The target was the disulfide bond formation protein DsbA from Niveispirillum.

Target sequence: MWRRCFLILAGLLSLSLPAYGQGGAAPTFADITYGSEKAPITVVEYVALSCPHCAHFHFDTLPKLKARYIDSGQVRLVVKDIPNNAPGLRAAQLARCMGDDKHVKLYEVLYKTQAQWLNADFMMGLARIGALAGVGPAQFQACMANKQVEDFMIRRQQEAGQRHQVMGTPTFIINDGAARVEEASEAKLFAALEKLGAKPAP

Starting minibinder sequence: MKIRQKNSDPELLRLVPDRLEFPEDDPDRVFERLEDYLRRRLRSRGAEVEVFPLSDDLAIVLHRIDGRRLLAAWFVE

Structure prediction before any mutation:
């Protein structure tokens, strides 16, 4: 009887120690999407948070893409982050750790703040961005240790390489490979869309 | 609503009050009021201000002042 009570108590103590990741939102595995799932044209944009050209496209071209083709229902954009390097992987883990409601919002902050964290001290820079977003040191460490998110990001990069030979970012795969743009070029992207039948909204 | 800075770059604590109050009951609108206030407050410095709401009670603010990038977090009390 006394040995059974001791084993139960030890088991309860072990269970309580591994639960330090509770209390926050579950991490997200969703893609960032814009536009209707019924759009006749789907653009998949492969990006990295560590990519300066991706950041410029997001703020300079994406609003025009929305106004000309997405808001009218002709184009759906699916943004797929891939880990080009260690800073990009860790930035994506931070953004995804915030959950569905905050993922897109922190993604934009991380793009805008690349100069603050995209350097040799990126873990400290990302921890600071996390702190501004309400992510304390323990929660930040739990986010970085989340193997499910890390493995998801790595598998996504492998699939992009195998399916579409994605070698860099940004890369735009249109209608599952019917067209391809391998740089942050507004002119090339819009021309490819219009060749596929998209019409600019007024 | 009452809002205050948290984890801001120290230089911002000398340029902007650490607490503000707006006659606003909508959390989405309070950060619009904050953006308007900061643009007026920092106009003489030539500052650019961008507000990134993360939730109903938290926003991150990027300030560009004299070629420097300064960050603040503001939360609803």
């Amino acid at each position: 009887m006394w040995r059974r009570c001791f084993l139960i108590l030890a088991g309860l103590l072990s269970l309580s120690l591994p639960a330090y990741g509770q209390g926050g939102a579950a991490p997200t595995f969703a893609d960032i999407t814009y536009g209707s799932e019924k759009a006749p044209i789907t653009v998949v944009e492969y990006v990295a948070l560590s990519c300066p050209h991706c950041a410029h496209f997001h703020f300079d071209t994406l609003p025009k893409l929305k106004a000309r083709y997405i808001d009218s229902g002709q184009v759906r954009l699916v943004v797929k982050d891939i880990p080009n390097n260690a800073p990009g992987l860790r930035a994506a883990q931070l953004a995804r750790c915030m959950g569905d409601d905050k993922h897109v919002k922190l993604y934009e902050v991380l793009y805008k703040t690349q100069a603050q964290w995209l350097n040799a001290d990126f873990m400290m820079g990302l921890a600071r961005i996390g702190a501004l977003a309400g992510v304390g040191p323990a929660q930040f460490q739990a986010c970085m240790a989340n193997k499910q998110v890390e493995d998801f990001m790595i598998r996504r990069q492998q699939e992009a390489g195998q399916r579409h030979q994605v070698m860099g970012t940004p890369t735009f795969i249109i209608n599952d490979g019917a067209a391809r743009v391998e740089e942050a070029s507004e002119a090339k992207l819009f021309a490819a869309l219009e060749k596929l039948g998209a019409k600019p909204a007024p | 609503m009452k809002i205050r800075q948290k984890n801001s770059d120290p230089e911002l604590l000398r340029l902007v009050p650490d607490r503000l109050e707006f006659p606003e009951d909508d959390p989405d609108r309070v950060f619009e009021r904050l953006e308007d206030y900061l643009r007026r407050r920092l106009r003489s410095r030539g500052a650019e201000v961008e507000v990134f709401p993360l939730s109903d009670d938290l926003a991150i603010v990027l300030h560009r002042i004299d070629g420097r990038r300064l960050l603040a977090a503001w939360f609803v009390e």

No experiment stands behind the structures or binding outcomes described here; all are computed predictions.

L58Y, on the binder's fourth strand, was predicted to weaken binding greatly compared with the starting design, which served as the baseline. The leucine had rested against target A133. The tyrosine kept that contact, also lay against target L132 and hydrogen-bonded to its backbone. These added contacts did not explain the loss, though the ring may have been too bulky for the site.

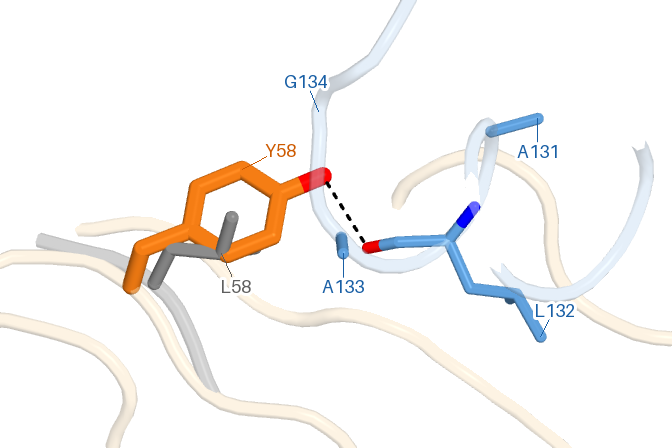
L58Y near target A131, L132, A133 and G134, with the old side chain in gray, the new one in orange and target residues in blue. Each close-up shows one of several predicted models, with close polar atoms joined by dashes; the description keeps to bonds found in a majority of the models.

As for L58N, the binder ended up binding better in the prediction. Asparagine traded packing against target A133 for a hydrogen bond to the backbone of target L132. Elsewhere, binder F75 reached target G134, while binder N7 lost a backbone hydrogen bond to target R128. Tyrosine had also bonded to L132, so asparagine's advantage may have been doing so with a compact side chain. L58N entered the baseline.

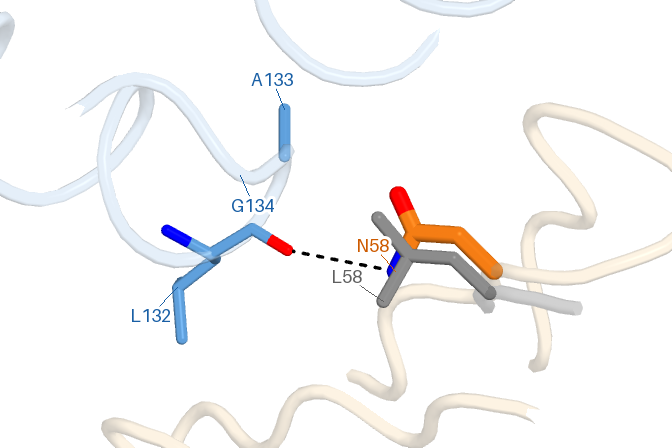
L58N beside target L132, A133 and G134.

Relative to that baseline, L54T made the design a poorer predicted binder. Leucine had extended from the third strand to target K105 and A133, whereas the shorter, more polar threonine only grazed that helical surface. Binder N7 also lost its hydrogen bond to the backbone of target A131. Reduced nonpolar packing was the likely cost, and leucine stayed.

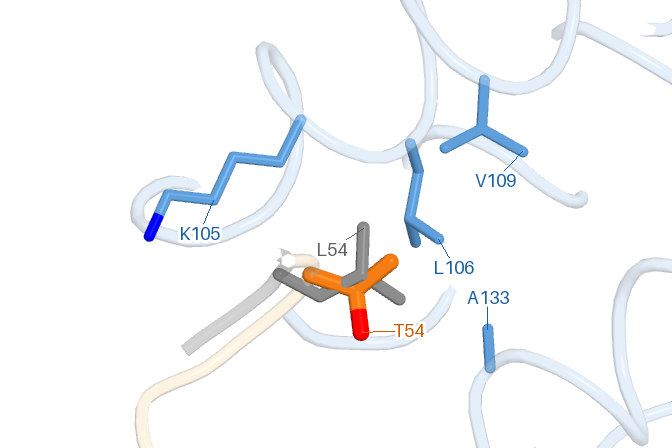
L54T facing target K105, L106, V109 and A133.

L54E sharply weakened predicted binding. The variant could not be placed reliably on the target, so its contacts were unknown. Although target K102 and K105 lay nearby, so did the nonpolar L106, V109 and A133, and burying a charged group among them would probably be costly.

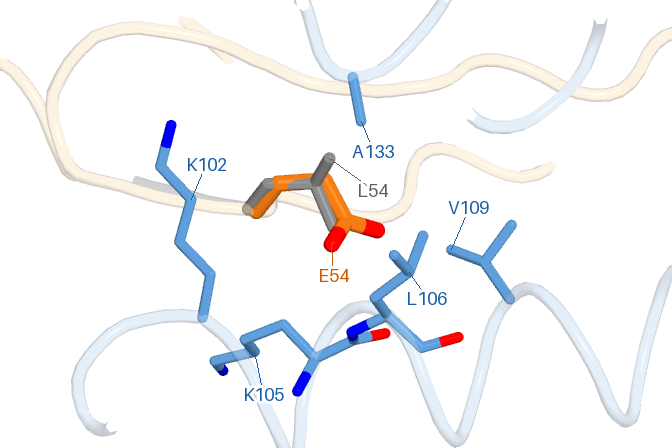
L54E superimposed on the baseline's pose, with target K102, K105, L106, V109 and A133.

According to the structural model, D9E/E50R greatly decreased binding. At binder loop position 9, glutamate preserved the salt bridge to target R128. On the third strand, however, E50R replaced a salt bridge to target K112 with a positive charge close to that lysine. Repulsion was the likelier cause, although the edits were not tested separately. Neither was kept.

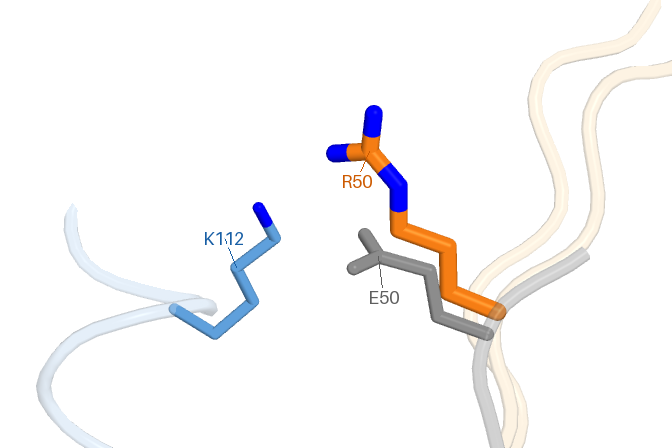
E50R next to target K112.

On the binder's third and fifth strands, E50W/A73S was predicted to weaken binding. Tryptophan lay against target K112 but could not form the salt bridge, while serine touched target L132 as alanine had. Binder N7 regained its bond to target R128 and binder F52 added packing, but binder F75 left target G134. The missing charge pair may have outweighed the gains, though either edit could have contributed, and the baseline stood.

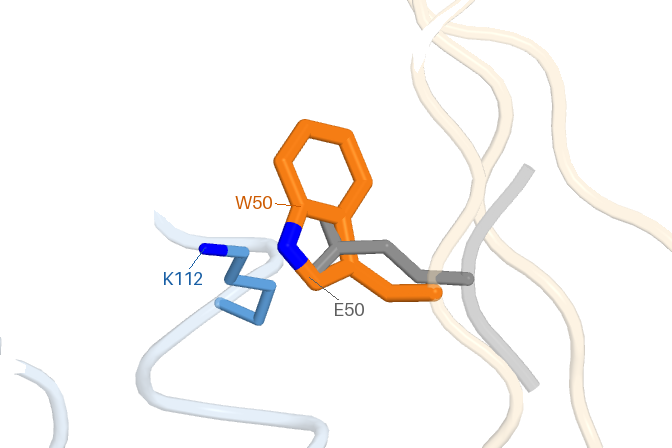
E50W next to target K112.

With I60G, the binder ended up binding far worse in the prediction. From the fourth strand, isoleucine had spanned target V109, L132 and A133, a nonpolar patch shared between helices. Glycine has no side chain to cover it, and no dependable bound arrangement emerged, suggesting that I60 was a central anchor.

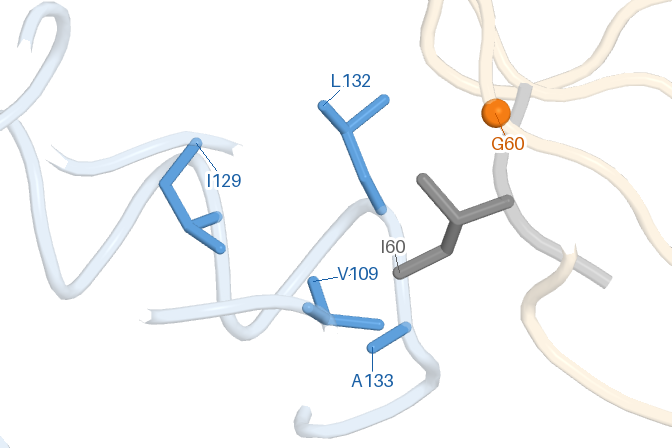
I60G opposite target V109, I129, L132 and A133.

Against the baseline, L71R made the design a much poorer predicted binder. The fifth-strand leucine had contacted target T113 and L132. Arginine still touched L132 and hydrogen-bonded to target Q116, but it brought its positive charge near target R128. That repulsion probably outweighed both the new bond and the extra packing by binder L54 and L62.

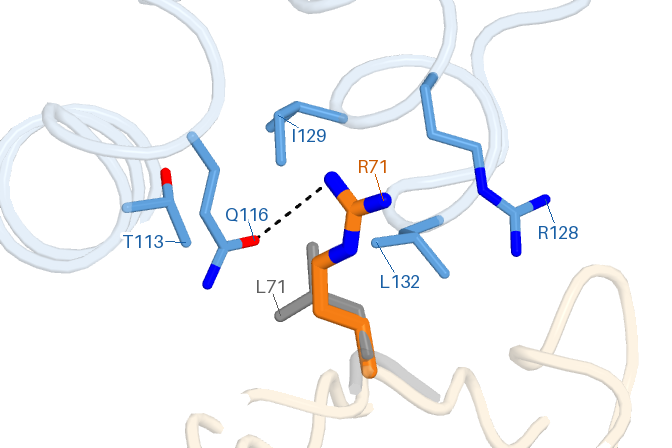
L71R among target T113, Q116, R128, I129 and L132.

E50Q/S55W greatly weakened modelled binding. On the third strand, serine had only brushed target K102; tryptophan covered target K102, K105 and L106 and hydrogen-bonded to the backbone of A133. Yet neutral glutamine gave up the salt bridge to target K112, binder N58 lost its bond to target L132, and binder F75 lost target G134. The new contacts apparently could not repay those losses, and both edits were discarded.

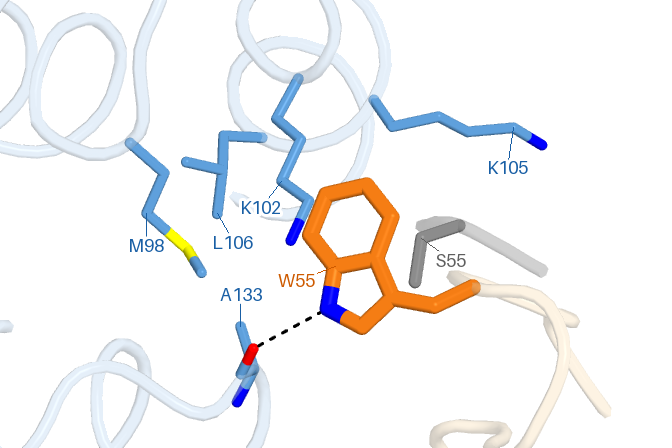
S55W with target M98, K102, K105, L106 and A133.

According to the model, R69Q increased binding. The fifth-strand arginine had leaned on target A115 and Q116, with a backbone hydrogen bond to the latter. Glutamine retained that bond, added hydrogen bonds to Q116 and the backbone of target K112, and settled against target T113. Binder L62 also came to rest on K112 and T113. A shorter, neutral amide, able to both donate and accept hydrogen bonds, seemed to fit this helix more closely. R69Q joined L58N in the baseline.

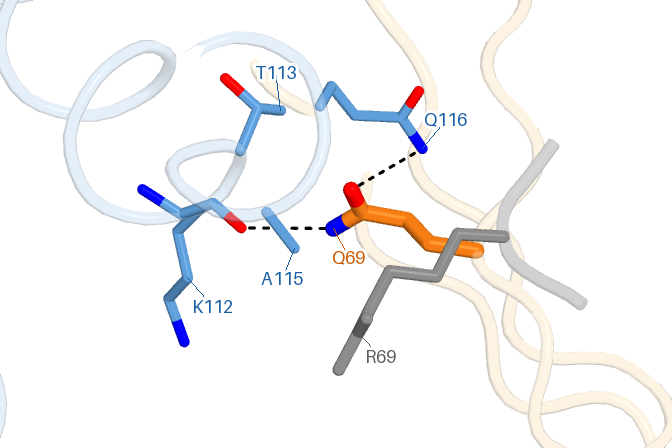
R69Q alongside target K112, T113, A115 and Q116.

Further along the binder's fifth strand, A73I was predicted to weaken binding severely. Alanine had sat directly against target L132, and the isoleucine variant had no trustworthy placement on the target. There was probably too little room for a branched side chain, however well its nonpolar character matched.

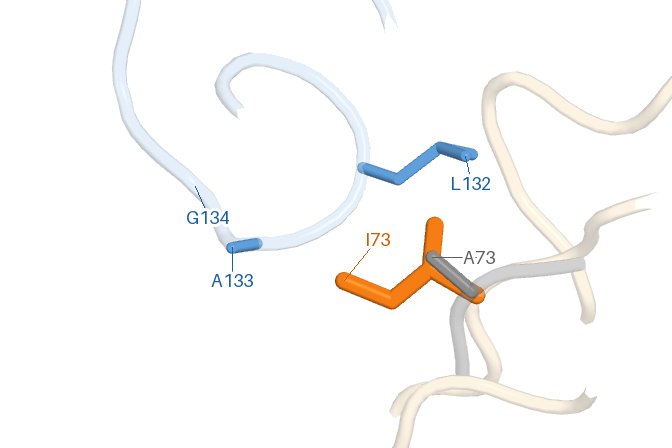
A73I near target L132, A133 and G134.

As for S8A, the binder was expected to bind about as well as before. The loop serine had only skimmed target L132, and alanine did the same to target R128. Binder N7 and N58 lost packing against target A131 and A133, respectively, at no evident cost. The position appeared peripheral, and the edit was not carried forward.

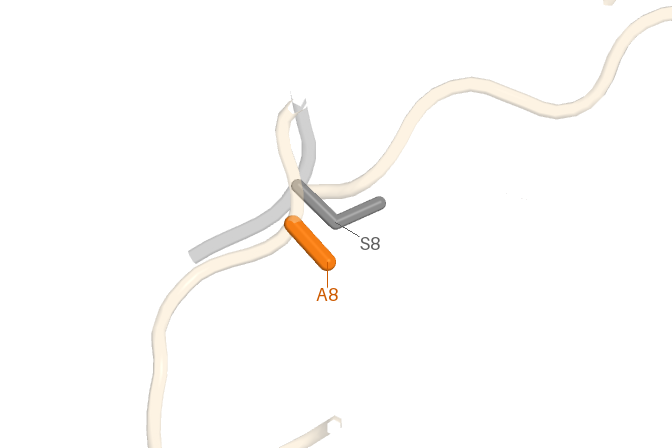
S8A, with no target residue close enough to be drawn.

Relative to the baseline, E50K/S55G made the design a far poorer predicted binder. Neither new residue held a steady contact with the target, so the salt bridge to target K112 was gone. Binder N58 also shifted its hydrogen bond from the backbone of target L132 to that of A133. The loss fitted the other E50 replacements, although a flexible glycine could also have loosened the strand.

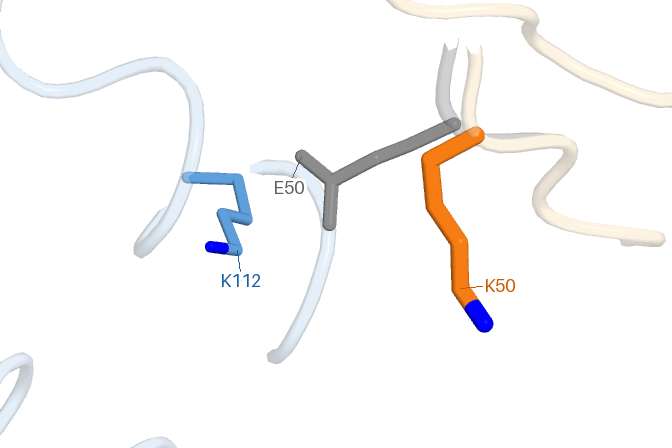
E50K next to target K112.

L54V left predicted binding essentially unchanged. Valine contacted target L106 instead of K105 and A133, and binder F52 picked up target E108. Valine resembles threonine in shape but lacks its hydroxyl, so the earlier losses with threonine and glutamate suggested that nonpolar character mattered more here than length. The baseline kept leucine.

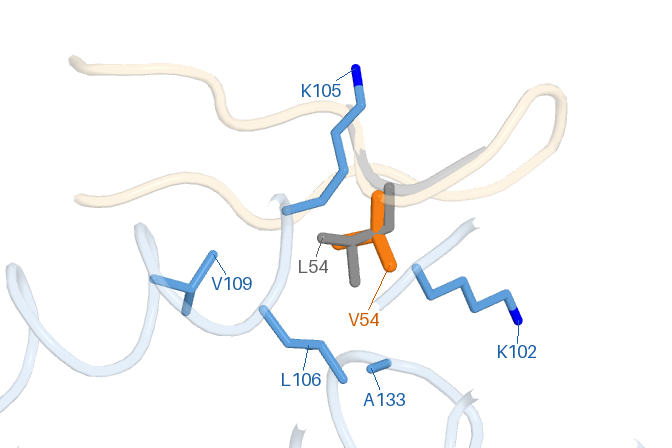
L54V facing target K102, K105, L106, V109 and A133.

In the structural model, P53Q/A73G increased binding. On the third strand, glutamine made only glancing contact with target K105, as proline had. Glycine gave up most of alanine's contact with target L132, but nearby binder F75 now lay against target L132 and A133, and binder F52 reached target E108. Removing a methyl group may have let F75 approach, and replacing proline may have relaxed the strand. Neither edit could be credited alone, and both were kept.

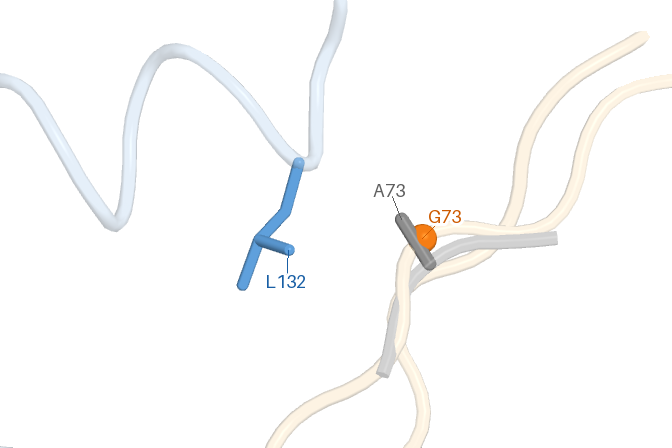
A73G beside target L132.

The best design overall carried P53Q/L58N/R69Q/A73G. It was predicted to bind far better than the starting design, with a confidently modelled interface.

Final sequence: MKIRQKNSDPELLRLVPDRLEFPEDDPDRVFERLEDYLRRRLRSRGAEVEVFQLSDDNAIVLHRIDGRQLLAGWFVE

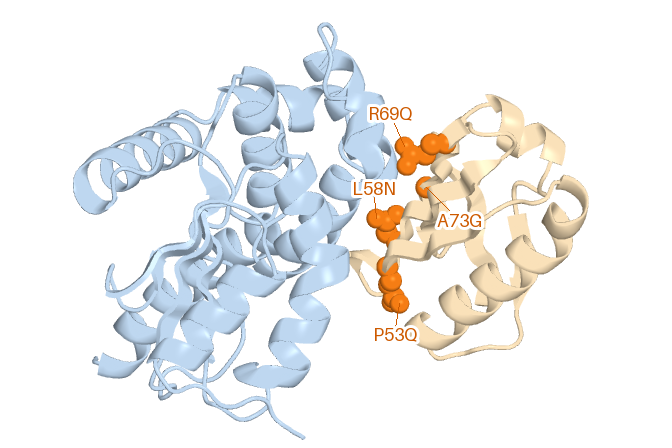
The whole final complex, with the target in pale blue, the binder in pale orange and side chains that differ from the start as orange spheres.

Taken together, the predictions favored a binder that laid a largely nonpolar sheet across the target's helices. Binder F52, L54, I60, L62, L71 and F75 covered the surface around target L106, V109, T113, L132 and A133. Binder position 54 accepted leucine or valine, while position 60 appeared to need hydrophobic bulk. Position 73 favored a very small residue, and compact amides at 58 and 69 supplied hydrogen bonds to the target backbone at L132 and K112. Acidic residues at binder positions 9 and 50 paired with target R128 and K112, and every variant that replaced E50 fared worse, though each carried a second edit. The predictions argued against polar or charged side chains at 54, glycine at 60, a large ring at 58, bulk at 73, and positive charge near target K112 or R128.